Client: The target is an RRM domain-containing protein from Lentinula, possibly just one domain of it: MRSPTIGTARGKKRKLVINGVEENDVRAVQAVRIWCESFGEVKKFERRDNGSLVVDWRSKNVNDMVCRVQANVFIKGAGSVALSWIQS

The starting antibody Fv, with heavy (HC) and light (LC) chains each numbered sequentially, is: VH: EVQLVESGGGLIQPGGSLRLSCSASEFYVFMNFMTWVRQAPGKGLEWVSIINKAGKTNYADSVKGRFSISRDDSRNTLYLQMNSLRAEDTAVYYCARLDGLYSVSPTPDASDIWGQGTMVTVSS VL: QSALTQPPSASGSPGQSVTISCTGTRSDIGESNEISWYQQHPGKAPKLIISEVSKRPSGVPARFSGSKSGNRASLTVSGLQTEDEADYYCSSLSYKLLRLVFGTGTKVTVL

Folding the sequences together gives this model.
């Protein structure tokens, strides 16, 4: 039985949103990328037009695990950043 | 305050089982490398087990196959399941949050955090 | 696998310097930047005093310094004070191997 949740999972897939990382701060962007990869294989690491970084992992389980946080956190090499998530 | 509190230690006979718990306050266990370290009375520190942010685990050879590290993210708690206990497992067991290159903390000056330890005695 | 090798003891008078060695393999020490030092007073949990070979966490006095050459890491405590009397452990963390190893420990005595 093919899971129909793939189509609905697209609308329920959580992706991490990171704010507070300057576009031109190459070291901070790399530190954030490495931090994201410490949870699992990153599928997409993209900057939105509004300046936010959006992170999508290969395994949905990793997305679900990390996307339980909505807080300001400190990432070594990047400083203080704001974590949230979006669905769809 | 940021802290770790171990519990579940006690006296157990050889061959027995025991589960240690480690409750975290003011930080997320899953966002950190977490480890168990033990210290036999009068002896040095010995690494026991580690779990990374992705949930991958590893163990010291002396406990591999007998001990299991896990976490319950809804309870923000780390566990060490110890089976087939031996006299040489007698030690104070610490849980610790490792200050890795990319650790996440609510404050910029966070470093390694260690619990107070819980004593496990394996004796007949 | 094998513990990192430290001298079992070291001593100095107040104001002197004490250096503790930590020797391991190429993979544990020589090629690693994840080398830490811990201070442990009797009955207490270990406290991190040096990370990444030479970095001091906030609140650690400047008299503590770390370095590495080849397969040997070193902790130096300069301007030794009475409260520095403790056990000291080095460690090596491998994120790739998911492995942590401690040194054998050094008891520092302040004379």
């Amino acid at each position: 039985m093919r899971s129909p949740t793939i189509g609905t999972a697209r609308g329920k897939k959580r992706k991490l949103v990171i704010n507070g990382v300057e576009e031109n701060d190459v070291r901070a962007v790399q530190a954030v990328r490495i931090w994201c990869e410490s949870f699992g294989e990153v599928k997409k690491f993209e900057r939105r037009d509004n300046g936010s970084l959006v992170v999508d992992w290969r395994s949905k389980n990793v997305n679900d695990m990390v996307c339980r946080v909505q807080a300001n956190v400190f990432i070594k090499g990047a400083g203080s950043v704001a974590l949230s998530w979006i669905q769809s | 305050e940021v802290q770790l509190v171990e519990s579940g230690g006690g006296l157990i006979q050889p061959g027995g089982s025991l589960r240690l718990s480690c409750s975290a306050s003011e930080f997320y266990v899953f966002m950190n490398f977490m480890t168990w370290v033990r210290q036999a009375p009068g002896k040095g520190l010995e690494w026991v087990s580690i779990i990374n942010k992705a949930g991958k685990t590893n163990y010291a050879d002396s406990v591999k196959g007998r001990f299991s590290i896990s976490r319950d993210d809804s309870r923000n708690t780390l566990y060490l399941q110890m089976n087939s206990l031996r006299a040489e497992d007698t030690a104070v067991y610490y849980c610790a949050r490792l200050d890795g290159l990319y650790s996440v903390s609510p404050t910029p000056d966070a470093s390694d955090i260690w619990g107070q330890g819980t004593m496990v005695t394996v004796s007949s | 696998q094998s513990a990192l090798t430290q001298p079992p003891s070291a001593s100095g008078s107040p104001g002197q310097s004490v250096t503790i060695s930590c020797t391991g393999t190429r993979s544990d020490i020589g090629e690693s930047n994840e080398i830490s030092w811990y201070q442990q007073h009797p009955g207490k949990a270990p406290k991190l005093i040096i990370s990444e070979v030479s970095k001091r966490p906030s609140g650690v006095p400047a008299r503590f310094s770390g370095s590495k050459s080849g397969n040997r890491a070193s902790l130096t405590v300069s301007g030794l004070q009475t409260e520095d009397e403790a056990d000291y452990y080095c460690s090596s963390l491998s994120y790739k191997l998911l492995r942590l190893v401690f040194g054998t420990g050094t008891k520092v005595t302040v004379l």

Consultant: Every structure and every change in binding here comes from computation, not measurement.

Client: Take HC M31->I with HC V104->F. M31 rests against target W35, F39 and V69, while V104 has no lasting contact. Claim: this design and the parent bind about equally. True or false?

Consultant: False; it is predicted to bind worse, and no reliable pose emerges. Branched isoleucine may fit less well than flexible methionine, or phenylalanine may crowd CDR-H3. The parent stays.

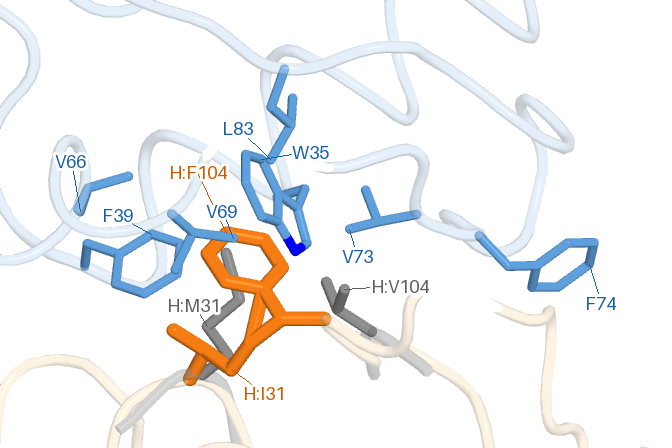
HC M31->I and V104->F near target W35, F39 and V73, with old side chains gray, new ones orange and target residues blue. Each close-up shows one of several predicted models, with close polar atoms joined by dashes; the text follows the consensus of the predictions, so the two can differ.

Client: HC F30 lies against target F39, M65, V66 and V69, and HC Y102 has no consistent contact. Does F30->I with Y102->P strengthen binding?

Consultant: No, predicted binding gets weaker, and the placement is uncertain. Isoleucine may cover that hydrophobic patch less fully than a ring, though proline could also distort CDR-H3. Neither is kept.

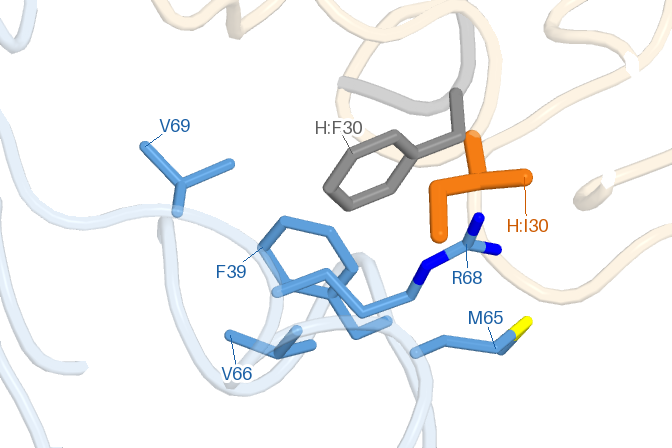
HC F30->I beside target F39, M65, V66 and V69.

Client: HC L101 grazes target K76, and HC S103 has no stable partner. Which direction does binding move with L101->F and S103->V?

Consultant: Nowhere; the prediction stays about flat. F101 meets target W35, V73 and L83, and V103 skims the strand from A71 to V73. The added hydrophobic contact brings no evident gain, so the parent stands.

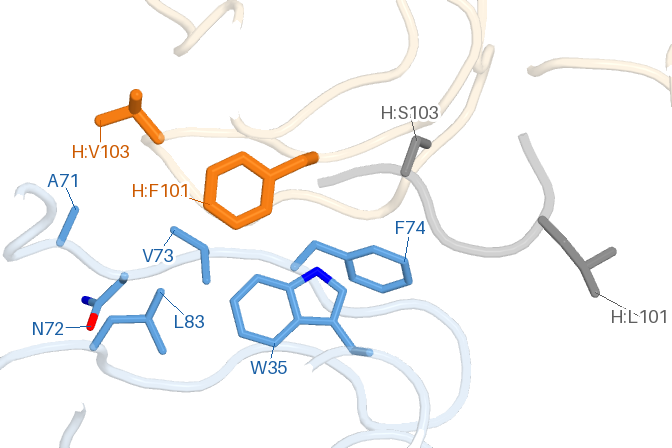
HC L101->F and S103->V near target W35, V73 and L83, with the old binder laid onto the new pose.

Client: HC Y28 touches target V69, and HC A54 touches target F39. Evaluate Y28->R with A54->F: better binder, worse binder, or equivalent?

Consultant: A far worse binder in the prediction, with no trustworthy pose. Arginine brings charge to a nonpolar contact, and phenylalanine may need more room than alanine's spot offers. Both are dropped.

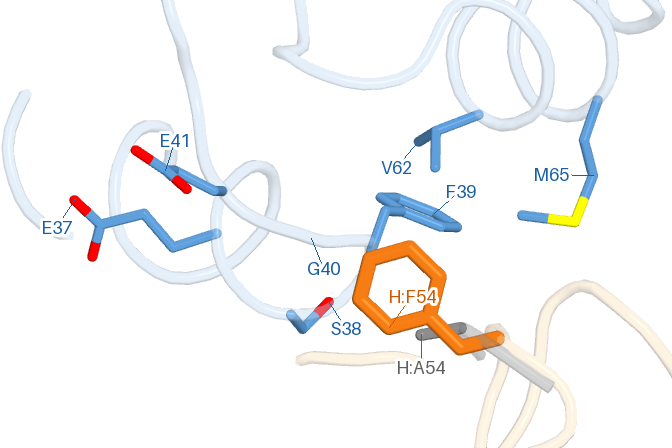
HC A54->F beside target S38, F39 and M65.

Client: Back to HC F30, on target F39, M65, V66 and V69, and the unengaged HC Y102. True or false: F30->I with Y102->N strengthens binding.

Consultant: False; computed binding gets weaker, again without a settled pose, so the parent stays. The shared F30->I is a suspect, but both designs carrying it also remove the ring at HC 102.

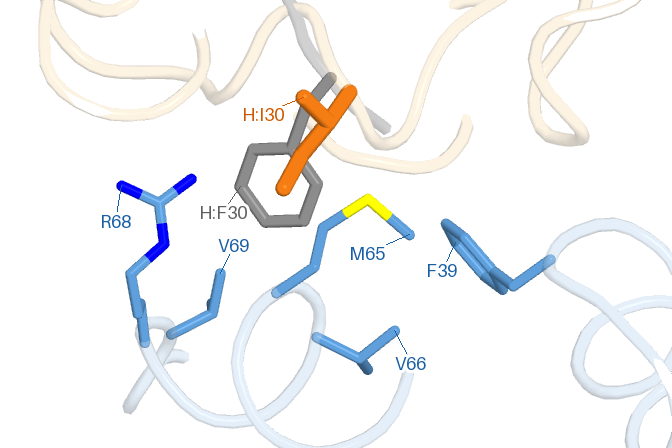
HC F30->I among target F39, M65, R68 and V69.

Client: HC K53 hydrogen-bonds to target S38 and leans on S38 and F39, while HC Y102 remains unengaged. Does K53->P with Y102->F hurt binding?

Consultant: No, it is predicted to help greatly, and this becomes the parent. P53 still touches target S38 and F39, and F102 settles against I34 and W35 on the same helix. HC M31 gains a backbone hydrogen bond to target W35 and contact with L83. HC F33 reaches target S38, while HC F30 leaves target M65. Proline may stiffen CDR-H2, and losing the hydroxyl may let the ring at 102 bury itself, but the credit cannot be divided.

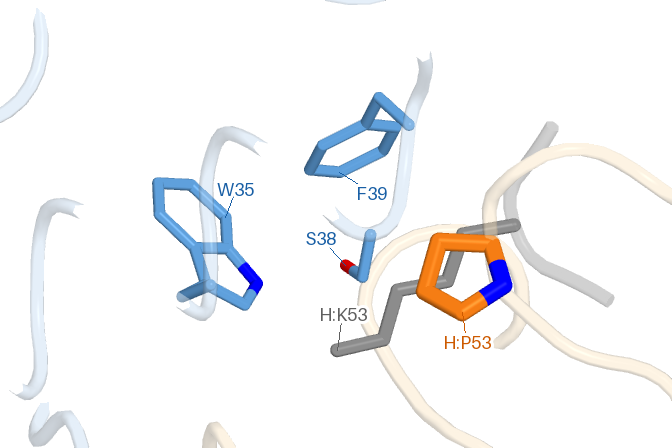
HC K53->P beside target W35, S38 and F39.

Client: In this parent, HC Y28 touches target V69, and HC S103 shares a backbone hydrogen bond with target K76. Claim: the design with Y28->M and S103->D binds about as well. True or false?

Consultant: False; it is expected to bind far worse and is discarded. M28 only brushes target V69, and D103 loses the bond, just skimming N72 and V73. LC E34 gains a salt bridge to target K76, but HC F30 leaves target F39 and HC M31 loses its bond to target W35. The binder seems to slip out of register.

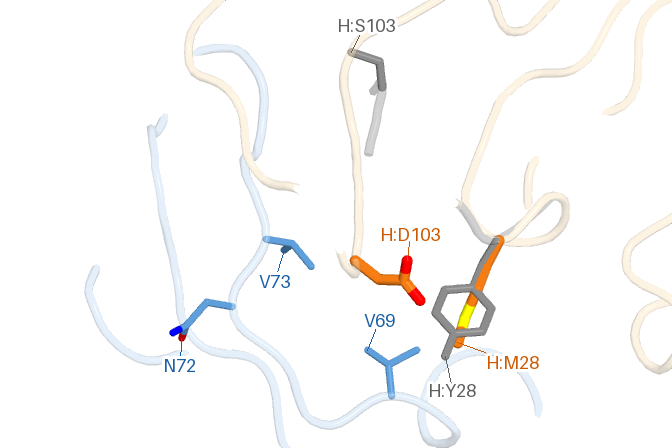
HC S103->D and Y28->M near target V69, N72 and V73, with the old binder laid onto the new pose.

Client: HC A54 sits against target F39 and bonds backbone to backbone with S38. HC P108 lies on target F74. Does A54->S with P108->V strengthen binding?

Consultant: No, modelled binding gets much weaker, with no dependable pose. Serine's hydroxyl may suit that close, nonpolar fit poorly, or valine may reshape CDR-H3. The parent is unchanged.

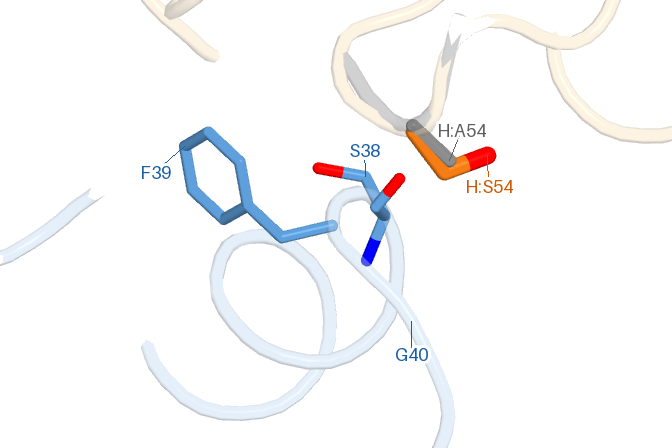
HC A54->S beside target S38, F39 and G40.

Client: Neither HC P106 nor HC S111 holds a contact with the target. Which direction does binding move with P106->K and S111->T?

Consultant: Sharply upward in the prediction, making this the parent. K106 only grazes target N72 and F74, and T111 stays unengaged. Elsewhere, HC G100 gains a backbone hydrogen bond to target K76, and HC Y28 reaches target A71. HC F102 trades target I34 for S38, which HC F33 leaves. The effect looks indirect, perhaps because CDR-H3 can settle better along the target's strand.

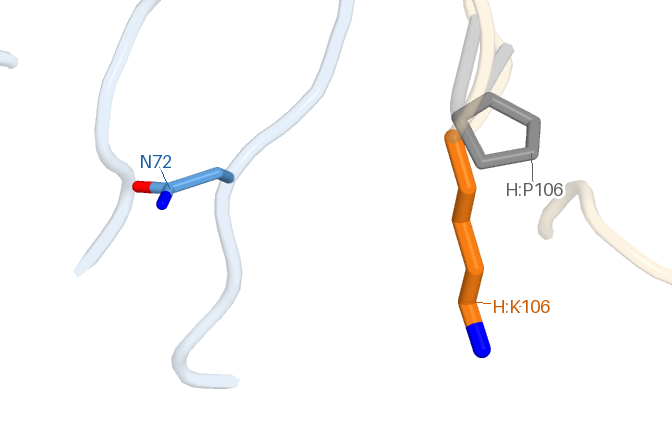
HC P106->K near target N72.

Client: HC A54 still engages target S38 and F39, and HC P108 target F74. Evaluate A54->L with P108->I: better, worse, or equivalent?

Consultant: Far worse by prediction, and the complex cannot be placed reliably. Leucine is nonpolar like alanine, so size may be the trouble beside the helix, though isoleucine at 108 could contribute. Neither is kept.

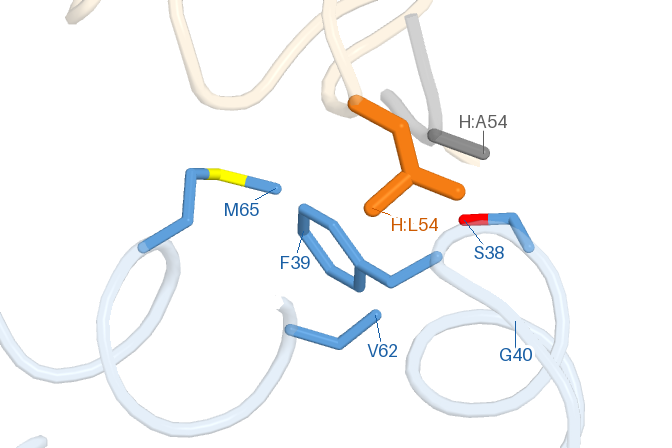
HC A54->L near target S38, F39 and M65.

Client: HC P53 rests on target S38 and F39, and HC F102 on target W35 and S38. True or false: P53->D with F102->Y strengthens binding.

Consultant: False; predicted binding gets much weaker, without a credible pose. Both mutations add polar groups against a largely hydrophobic helix face, where shedding water is probably costly. The parent stays.

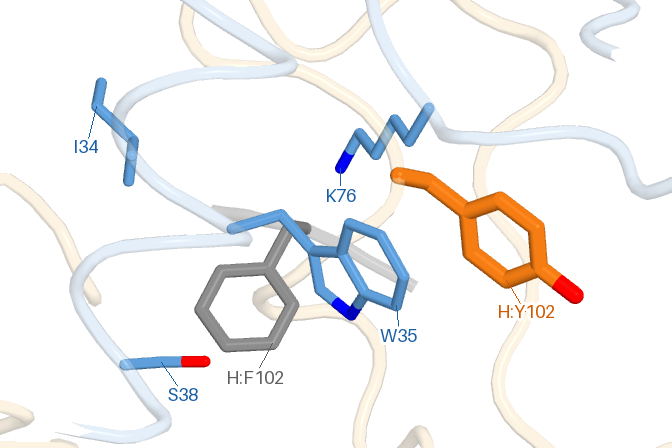
HC F102->Y near target I34, W35 and S38, with the variant laid onto the earlier design's pose.

Client: HC S105 shares a backbone hydrogen bond with target F74, and LC E52 forms a salt bridge with target K76. Does HC S105->K with LC E52->D hurt binding?

Consultant: Yes, it is predicted to hurt badly, so both go. D52 keeps the salt bridge, but K105 loses the backbone bond and only brushes target V73 and F74. HC M31 also loses its bond to target W35. A long lysine may disturb the pairing with the strand, although the shorter acid could shift the binder too.

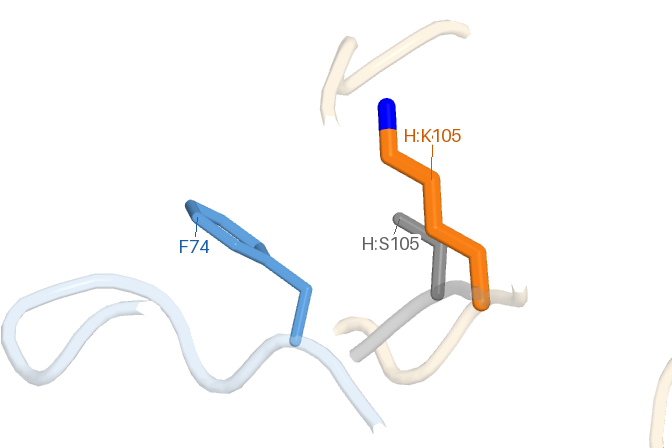
HC S105->K beside target F74.

Client: HC Y28 now covers target V69, A71 and V73, while HC F102 touches target W35 and S38. Claim: the design with Y28->L and F102->L matches the parent. True or false?

Consultant: False; its computed binding is far worse, and it is set aside. L28 only grazes target V69, and L102 holds W35 but loses S38. Leucine preserves hydrophobicity, so the breadth of one or both rings probably matters.

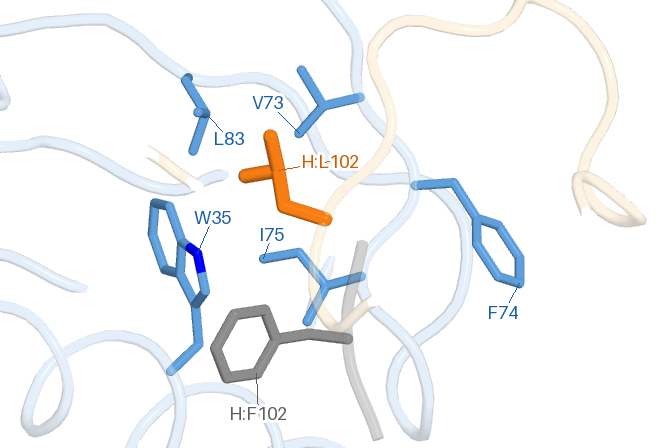
HC F102->L near target W35, V73 and L83, with the old binder laid onto the new pose.

Client: HC N52 lightly touches target S38, and HC P108 lies on target F74. Does N52->S with P108->E strengthen binding?

Consultant: Yes, it strengthens predicted binding, and this becomes the parent. S52 makes no lasting contact, and E108 still lies on target F74, perhaps through the nonpolar stem of its side chain. The contacts do not explain the gain.

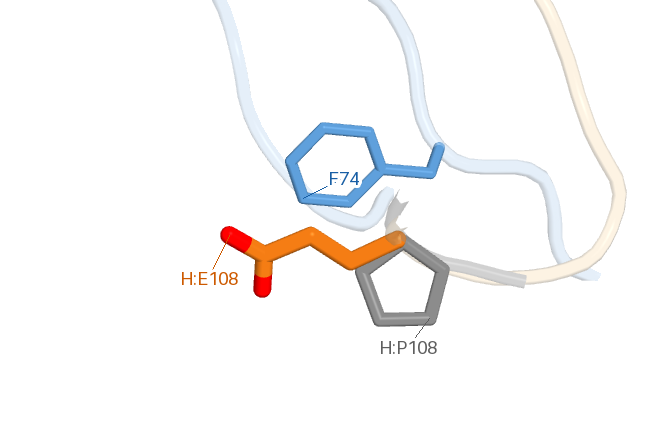
HC P108->E beside target F74.

Client: HC A54 has its backbone bond to target S38 and its contact with F39, and HC E108 touches target F74. Which direction does binding move with A54->P and E108->F?

Consultant: Steeply downward in the prediction, so the parent stays. P54 still touches target F39, and F108 target F74, but the bond to S38 disappears and HC P53 loses that residue too. Proline has no backbone NH to donate, which could explain the missing bond, though F108 may share responsibility for the drop.

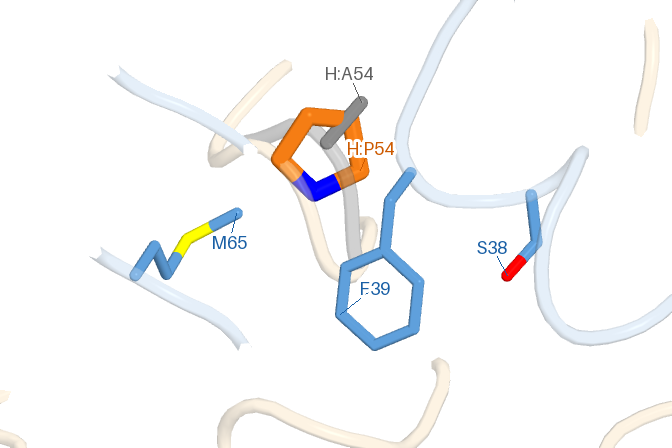
HC A54->P near target S38, F39 and M65.

Client: HC D99 forms a salt bridge with target K76, and HC F102 spans target I34, W35 and S38. Evaluate D99->G with F102->L: better, worse, or equivalent?

Consultant: A worse binder, as modelled, and not carried forward. G99 gives up the salt bridge, and L102 retains only target I34. HC L101 leaves target I34, and HC R71 comes near the like-charged target R68. Lost charge pairing and thinner coverage of the helix are both plausible causes.

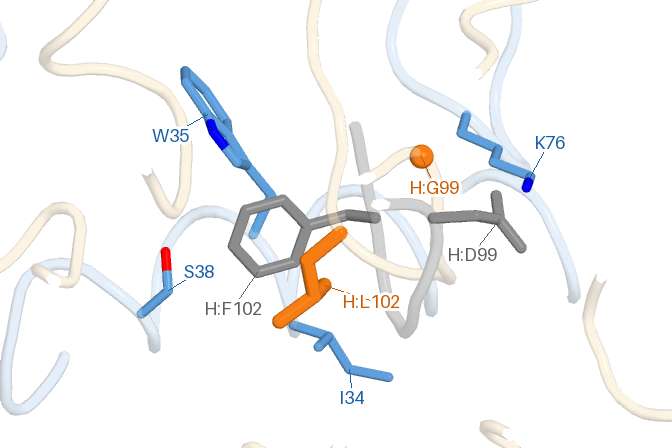
HC F102->L and D99->G near target I34, W35, S38 and K76.

Client: HC P53 sits on target S38 and F39, and HC L101 on target I34. True or false: P53->V with L101->V strengthens binding.

Consultant: False; binding is expected to get much weaker, so both are dropped. V53 touches the same residues, while V101 leaves target I34 and just brushes K76. The backbone bonds from HC M31 to target W35 and from HC A54 to target S38 vanish. Proline may hold a loop shape that valine cannot, or V101 may be too short.

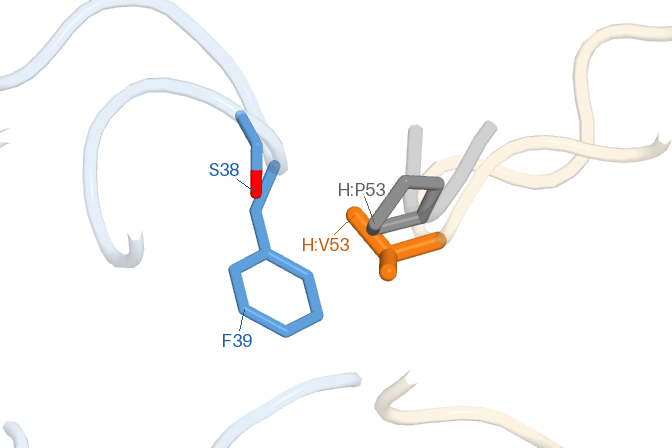
HC P53->V beside target S38 and F39.

Client: HC F30 touches target F39 and V69, and HC D99 pairs with target K76. Does F30->L with D99->G hurt binding?

Consultant: Yes, the predicted loss is large, and no convincing pose remains. It exceeds the loss when D99->G comes with F102->L, suggesting that the ring at HC 30 matters, although neither mutation is tested alone. The parent stays.

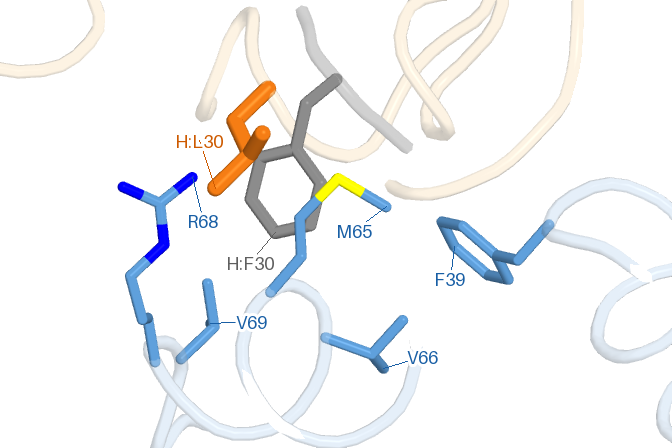
HC F30->L near target F39, V66 and V69.

Client: Which design is best overall?

Consultant: The one carrying HC N52->S, K53->P, Y102->F, P106->K, P108->E and S111->T. It has a confidently modelled interface and is predicted to bind far better than the start. Its sequence is: VH: EVQLVESGGGLIQPGGSLRLSCSASEFYVFMNFMTWVRQAPGKGLEWVSIISPAGKTNYADSVKGRFSISRDDSRNTLYLQMNSLRAEDTAVYYCARLDGLFSVSKTEDATDIWGQGTMVTVSS VL: QSALTQPPSASGSPGQSVTISCTGTRSDIGESNEISWYQQHPGKAPKLIISEVSKRPSGVPARFSGSKSGNRASLTVSGLQTEDEADYYCSSLSYKLLRLVFGTGTKVTVL

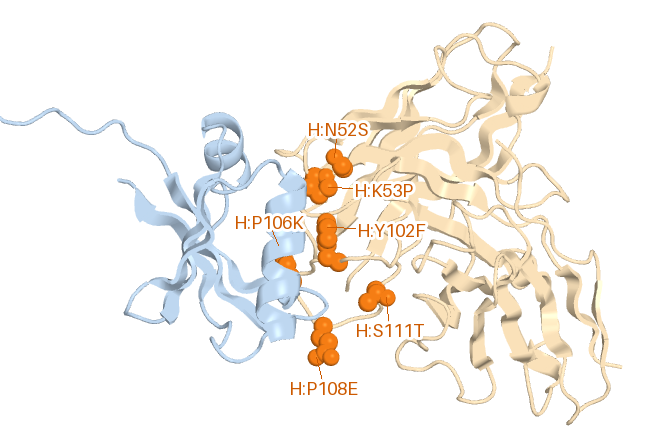
The whole final complex, with the target pale blue, the binder pale orange and side chains that differ from the start as orange spheres.

Client: What does this target want from a binder?

Consultant: The predictions favor hydrophobic cover over the target's helix face at I34, W35, S38 and F39, extending to V69. That means aromatic rings at HC 28, 30 and 102, with phenylalanine at the latter two, plus methionine at HC 31 and a sizeable nonpolar residue at HC 101. Tight against the helix, they favor proline at HC 53 and a small alanine at HC 54, whose backbone bonds to target S38.

They also favor CDR-H3 running along target F74 to K76, with backbone hydrogen bonds from HC G100, S103 and S105, and HC V104 tucked against target W35, V73 and I75. Acidic side chains meet the target's positive charges: HC D99 and LC E52 at K76, and HC D73 at R68. Lysine at HC 106 and glutamate at HC 108 accompany gains, for less certain reasons.

The predictions argue against swapping the key rings for aliphatic chains, replacing HC A54, putting polar groups against the helix, or disrupting the backbone bonds. Since the mutations all come in pairs, each single-position preference remains an inference.